The target is the reactive intermediate/imine deaminase (Tigr00004) from Lactobacillales.

Target sequence: MQNTIKAVGPYSAYRKSGNLIFISGQLPIDPNTNAIVSGNIEEQTEQSLKNLKELLEEQNLDMSAIVKTTVFLADIKDFNTVNEIYSGFFESPYPSRSAFQVAALPKGALIEIEAIAQGE

Starting nanobody, numbered sequentially like the target: ELQLVESGGGLVQAGGSLTVSCAASGFIFRYYVMGWSRQAPGKERELVAAINYFDSTYYADTVKGRFTISRDNAKNTLYLQMNSLKPEDTAMYYCAKLLDIDRDDATYWGQGTQVTVSG

Co-folded model of the target and the binder:
Amino acid sequence: MQNTIKAVGPYSAYRKSGNLIFISGQLPIDPNTNAIVSGNIEEQTEQSLKNLKELLEEQNLDMSAIVKTTVFLADIKDFNTVNEIYSGFFESPYPSRSAFQVAALPKGALIEIEAIAQGE
Amino acid sequence: ELQLVESGGGLVQAGGSLTVSCAASGFIFRYYVMGWSRQAPGKERELVAAINYFDSTYYADTVKGRFTISRDNAKNTLYLQMNSLKPEDTAMYYCAKLLDIDRDDATYWGQGTQVTVSG
């Protein structure tokens, strides 16, 4: 049984305002284990992007609805790897994007990705 | 350590069929956009087909309906089934790890396998 992605704490998984959907940053948490996937940046990038996709599907949308992403990295040296995997989850026209290194991410994650999507 | 090794090229008569394959290693194969580019002598390399994480596919107009890209993630192998081959399909075919599904913007290429279509 596949668990749905849920916010735990004083925030929403997403909020709608007008035709925009603001999606909380997605840590690379496996929804079945509720833990950061074990592995390297490749596995964590894939899991964060899958978590975004799952939230969009709950809204009957797909990744093409995303208009903006922000990619938080624990180490900027991972950017090229992240970028290559990221590109496989999108097609033109791509979302606008910010990507940068942060001092730390929750739970020791290597990546977190937040998004803004356009609904119907 | 990253390697893309193509095989299956050869000489084939016009109208015939051929499958080329690409063995991948050194990265987590299923995560990346993978594809096939080709280059005939004296011409620019062109993207022929690509497949992304969701198995969405791209095909160049010149091969659409005749070529089929697929992959076996358990075997880390990419395939291109080429049917109804024409002499203009003669080229070196390169397996590519791509940045985009619809552009020839590989971050890595293999050495290529030659496909020659006679007649």

All structures and outcomes described here are computed predictions, not experimental measurements.

Step 1. Versus the starting nanobody, which is the first parent sequence, Tyr53→Leu/Thr107→Tyr is predicted to bind worse. Binder Tyr53 in CDR2 and Thr107 in CDR3 originally hydrogen-bond to target Glu46 and Glu84, respectively. Both bonds may be lost, but the variant cannot be placed reliably on the target.

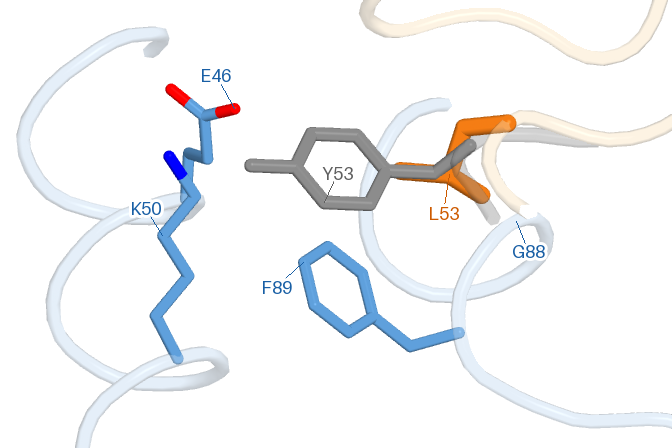
Tyr53→Leu near target Glu46 and Phe89, with the old side chain gray, the new one orange and target residues blue. Here and below, any dashes link polar atoms that lie close in one sampled model; the text counts only contacts that most of the models share.

Step 2. With Tyr31→His/Leu99→Ile in place, predicted binding falls. In the parent sequence, CDR1 Tyr31 lies against target Glu42, Glu43, Glu46 and Ile85, and CDR3 Leu99 against target Asn83 and Glu84. The new contacts are uncertain, and neither change can be blamed alone.

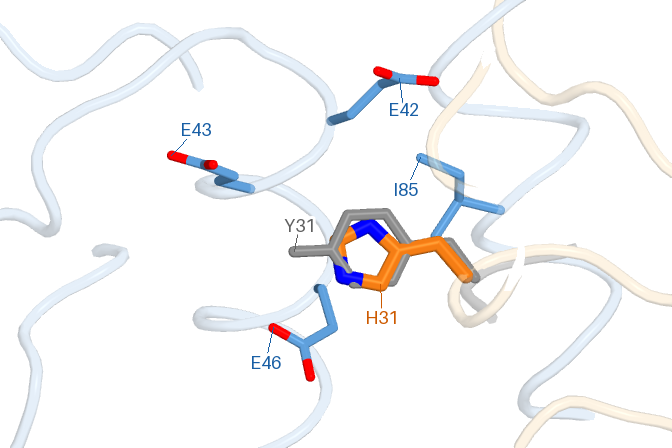
Tyr31→His overlaid on the parent pose, beside target Glu42, Glu43, Glu46 and Ile85.

Step 3. Relative to the parent sequence, Tyr31→Leu makes the modelled interaction much stronger. Leucine retains the contacts with target Glu42, Glu46 and Ile85, while binder Ile28 takes over the contact with target Glu43. A smaller, aliphatic side chain may let CDR1 settle better against these helical residues. The change is carried forward.

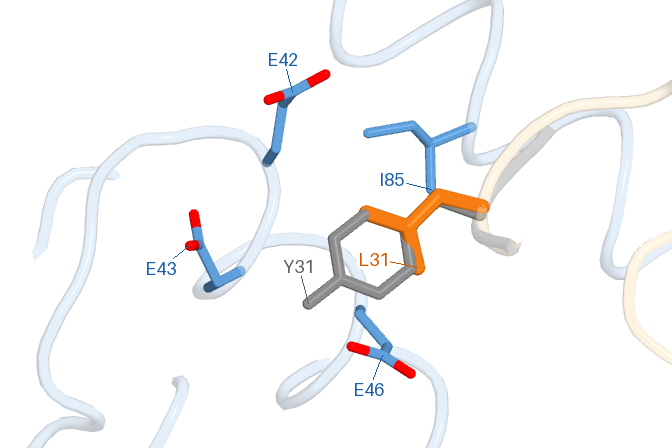
Tyr31→Leu among target Glu42, Glu43, Glu46 and Ile85.

Step 4. For Ile28→Phe, predicted affinity is down. The CDR1 isoleucine touches target Glu42 and Glu43, whereas phenylalanine touches only Glu42, suggesting that a flat ring fits here less well than a branched chain.

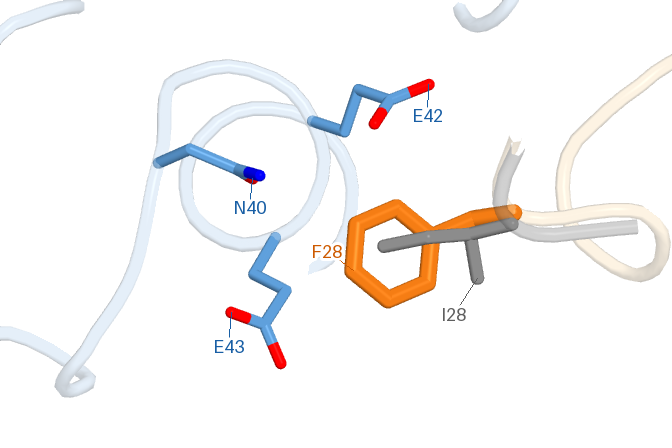
Ile28→Phe beside target Asn40, Glu42 and Glu43.

Step 5. In the presence of Asn52→Leu, computed binding appears greatly diminished. The CDR2 asparagine rests on target Gly88 and hydrogen-bonds to target Glu91. Leucine's side chain cannot form that bond, a plausible cause, although the variant has no dependable bound structure.

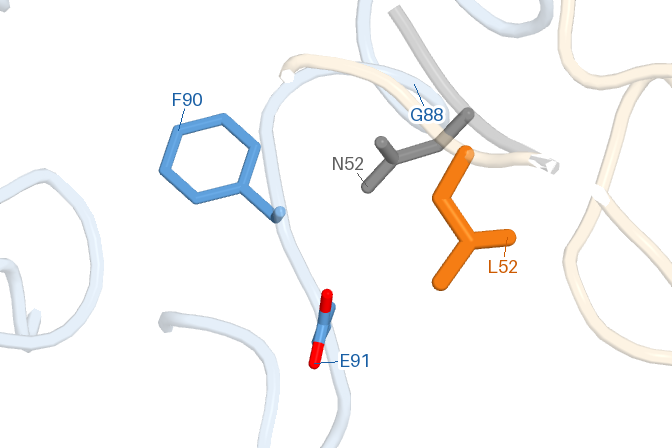
Asn52→Leu overlaid on the parent pose, near target Gly88, Phe90 and Glu91.

Step 6. The binder with Asn52→Ser/Tyr53→Glu is a far weaker predicted hit than the parent sequence. Binder Tyr53 normally contacts target Glu46, Gly88 and Phe89. The variant's position is unresolved, but glutamate could repel target Glu46, and serine may be too short to reach target Glu91.

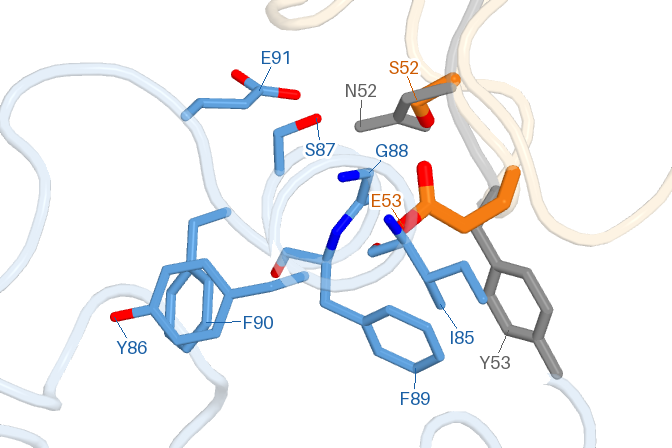
Asn52→Ser/Tyr53→Glu overlaid on the parent pose, along target Ile85 to Glu91.

Step 7. Versus the parent sequence, Tyr32→Arg/Leu99→Val is expected to bind far worse. CDR1 Tyr32 hydrogen-bonds to target Glu42 and also lies against target Glu84 and Ile85. No reliable complex emerges for the variant. Removing the ring and shortening binder residue 99 may cost more packing than a positive charge near glutamates can repay.

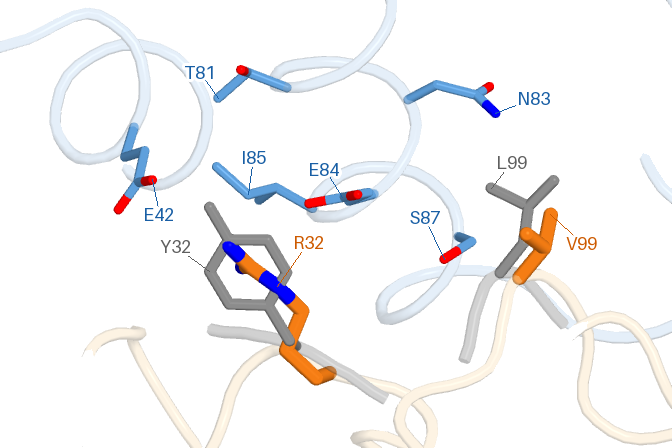
Tyr32→Arg/Leu99→Val with target Glu42, Asn83, Glu84 and Ile85.

Step 8. With Tyr53→Phe/Asp102→Tyr in place, modelled binding falls. Phenylalanine stays against target Gly88 and Phe89 but loses the hydrogen bonds to target Glu46 and the Gly88 backbone. In CDR3, Tyr102 gains a bond to the backbone of target Ser92, a residue that aspartate only grazes. The losses may outweigh this gain.

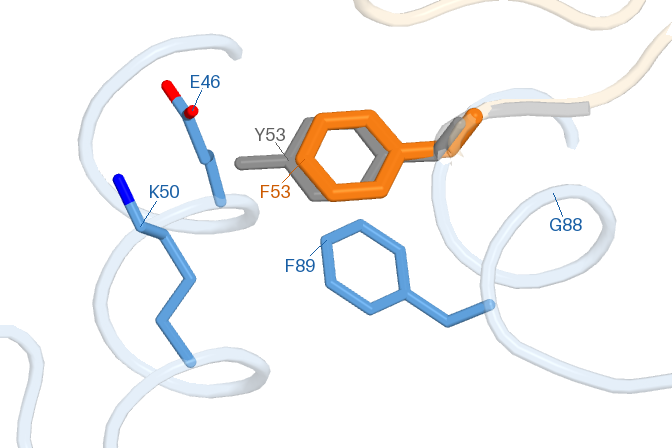
Tyr53→Phe near target Glu46, Gly88 and Phe89.

Step 9. Relative to the parent sequence, Val33→Ile/Phe54→Leu leaves the predicted interaction about as strong. CDR1 Ile33 sits against target Ser87 and Gly88, which valine scarcely reaches, and CDR2 Leu54 preserves the contacts with target Lys53 and Phe89. Binder Asn52 loses its bond to target Glu91, perhaps offsetting the added packing. Neither change is kept.

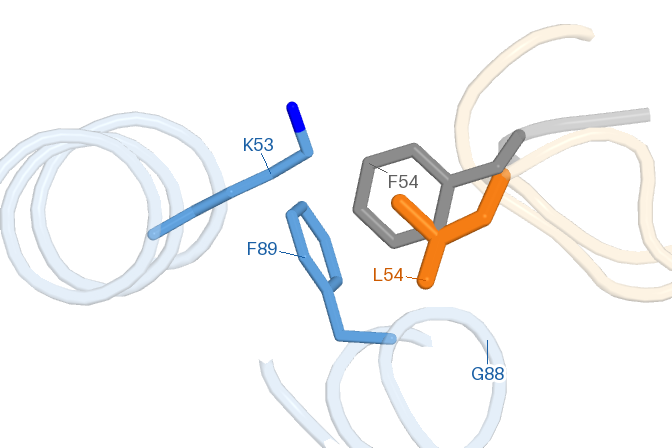
Phe54→Leu beside target Lys53, Gly88 and Phe89.

Step 10. Tyr53→Ile registers a drop in computed affinity. Isoleucine still meets target Gly88 and Phe89, but the hydrogen bonds to target Glu46 and the Gly88 backbone disappear, as do those from binder Asn52 and Ser56 to target Glu91. A new backbone bond from binder Ile28 to target Glu42 apparently does not compensate.

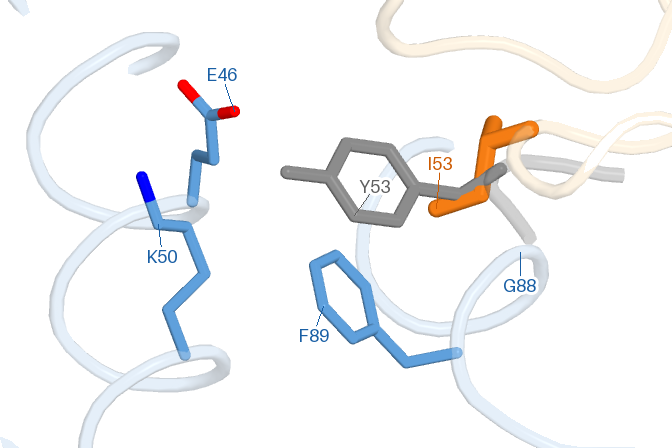
Tyr53→Ile near target Glu46, Gly88 and Phe89.

Step 11. In the presence of Val33→His, predicted binding appears sharply diminished. Histidine adds hydrogen bonds to target Ser87, yet binder Asn52 loses its contacts with target Gly88 and Glu91, and binder Tyr53 its backbone bond to that glycine. The larger polar ring seems to gain its contacts at the expense of CDR2.

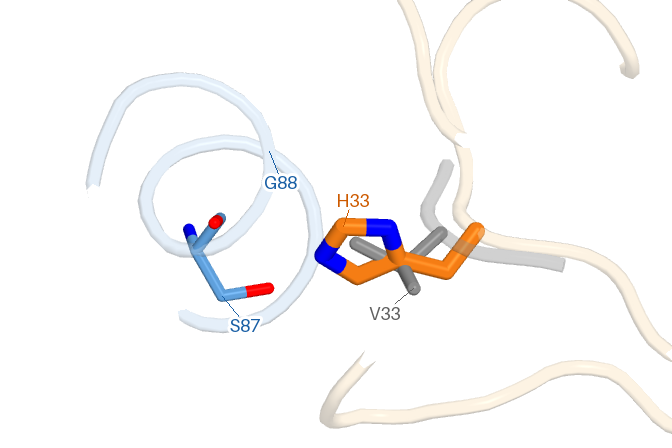
Val33→His beside target Ser87 and Gly88.

Step 12. The binder with Leu31→Ser/Tyr32→His is modelled as a much weaker hit than the parent sequence. Both original residues lie against target Glu42 and Ile85. Smaller, more polar replacements would probably cover this patch poorly, although their actual contacts cannot be assigned.

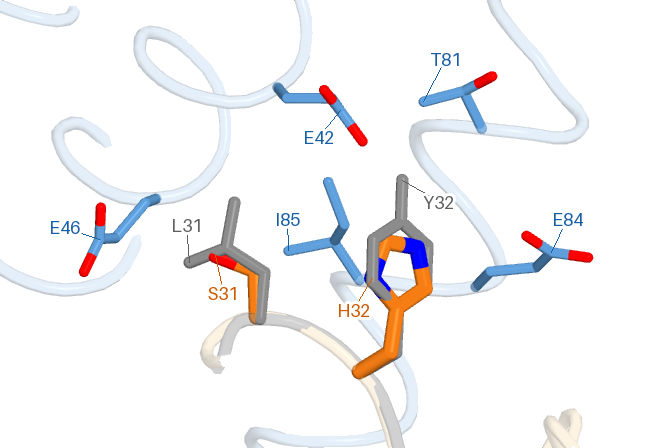
Leu31→Ser/Tyr32→His overlaid on the parent pose, near target Glu42, Glu46, Glu84 and Ile85.

Step 13. Versus the parent sequence, Val33→Leu/Asp102→Glu is predicted to bind better. Leucine, like valine, only brushes target Ser87 and Gly88. Glutamate, a methylene longer than aspartate, now rests against target Ser92 and hydrogen-bonds to it. The added reach may help, but the two changes are not tested separately. Both are carried forward.

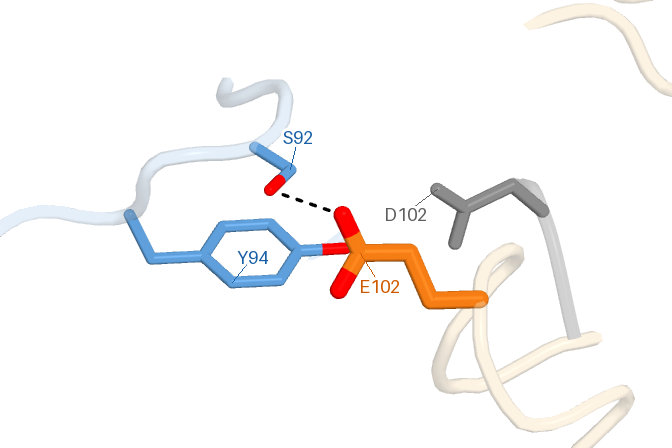
Asp102→Glu near target Ser92 and Tyr94.

Step 14. With Ile101→Met in place, computed binding rises. The CDR3 isoleucine grazes target Tyr94, and methionine only skims target Phe90, Glu91 and Tyr94. Elsewhere, target Ser87 gains packing from binder Leu33 and a backbone bond from binder Leu98, while binder Glu102 loses its bond to target Ser92. The benefit may be indirect, with flexible methionine letting the loops resettle. The change is kept.

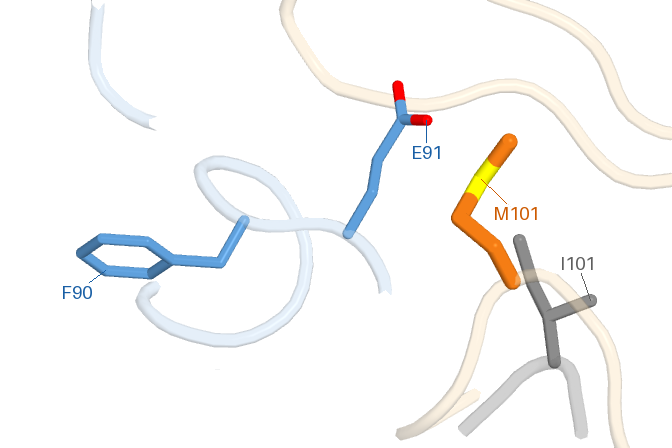
Ile101→Met near target Phe90 and Glu91.

Step 15. Relative to the parent sequence, Tyr53→Arg makes the predicted interaction far weaker. Arginine could in principle pair with target Glu46, but no trustworthy pose results. Like the other replacements here, it lacks tyrosine's combination of a ring for target Phe89 and a hydroxyl for target Glu46, which may explain the loss.

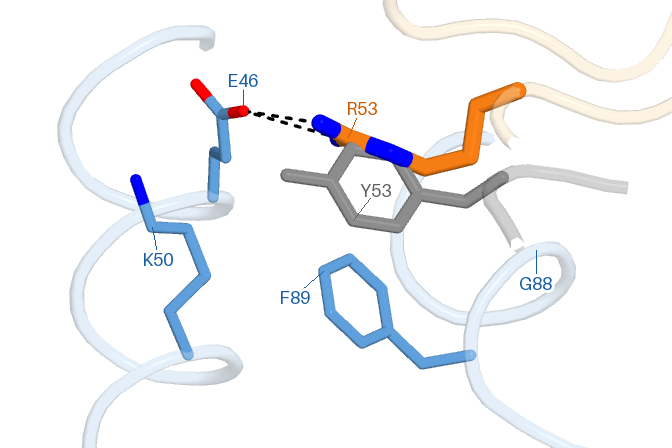
Tyr53→Arg near target Glu46, Lys50 and Phe89.

Step 16. For Phe27→Tyr, modelled affinity is down steeply. Either CDR1 ring hardly reaches target Glu42, so direct contacts do not explain the result. Binder Ile28 loses its backbone bond to target Glu42 and its contact with target Glu43, and binder Tyr32 its packing against target Glu42. Although binder Leu99 gains a backbone bond to target Ser87, the added hydroxyl may unsettle CDR1.

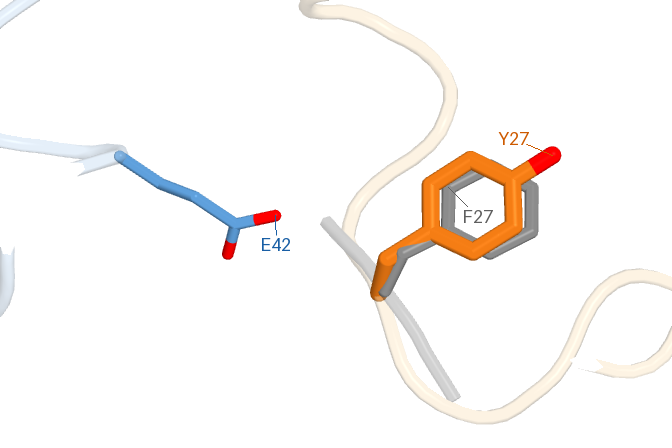
Phe27→Tyr beside target Glu42.

Step 17. In the presence of Ile28→Arg, predicted binding appears essentially unaffected. Arginine stays against target Glu42 and forms a salt bridge with target Glu43, but the backbone bond to Glu42 is lost. The exchange seems roughly even, and the change is not kept.

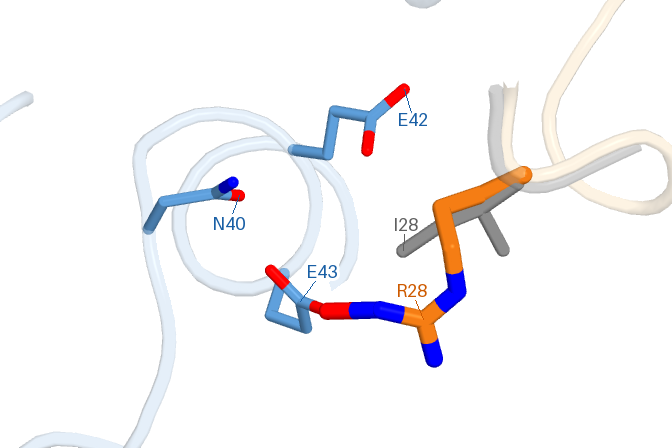
Ile28→Arg beside target Asn40, Glu42 and Glu43.

The best design overall carries Tyr31→Leu/Val33→Leu/Ile101→Met/Asp102→Glu. It is predicted to bind far better than the starting nanobody, and its interface is modelled with moderate confidence.

Final sequence: ELQLVESGGGLVQAGGSLTVSCAASGFIFRLYLMGWSRQAPGKERELVAAINYFDSTYYADTVKGRFTISRDNAKNTLYLQMNSLKPEDTAMYYCAKLLDMERDDATYWGQGTQVTVSG

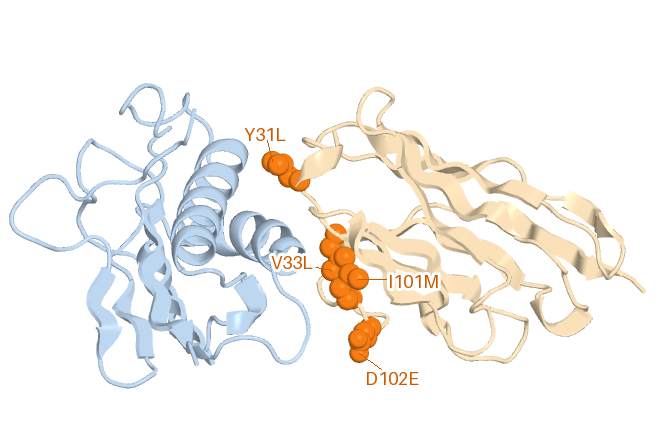
The final complex, with the target pale blue, the binder pale orange and side chains that differ from the start as orange spheres.

The predictions favor a binder that meets this target's glutamate-rich helices with close packing and well-placed hydrogen bonds. In CDR1, they favor Ile28, aliphatic Leu31 and aromatic Tyr32 over target Glu42, Glu43, Glu46 and Ile85, with phenylalanine retained at binder position 27 and an aliphatic residue at 33. In CDR2, they favor polar Asn52 for target Glu91, Tyr53 for target Glu46 and Phe89, and a hydrophobic residue at binder position 54. In CDR3, Met101 is preferred, and Glu102 is supported only together with binder Leu33. Binder Lys97, Leu99 and Thr107 engage target Glu84, and binder Asp100 engages target Tyr94, although none is varied alone.

The predictions disfavor replacing binder Tyr53, or introducing Tyr27, Phe28, His33 or Leu52. Despite the acidic surface, no variant with an added arginine improves predicted binding, and a new contact appears to be worth little when it displaces the hydrogen bonds of CDR2.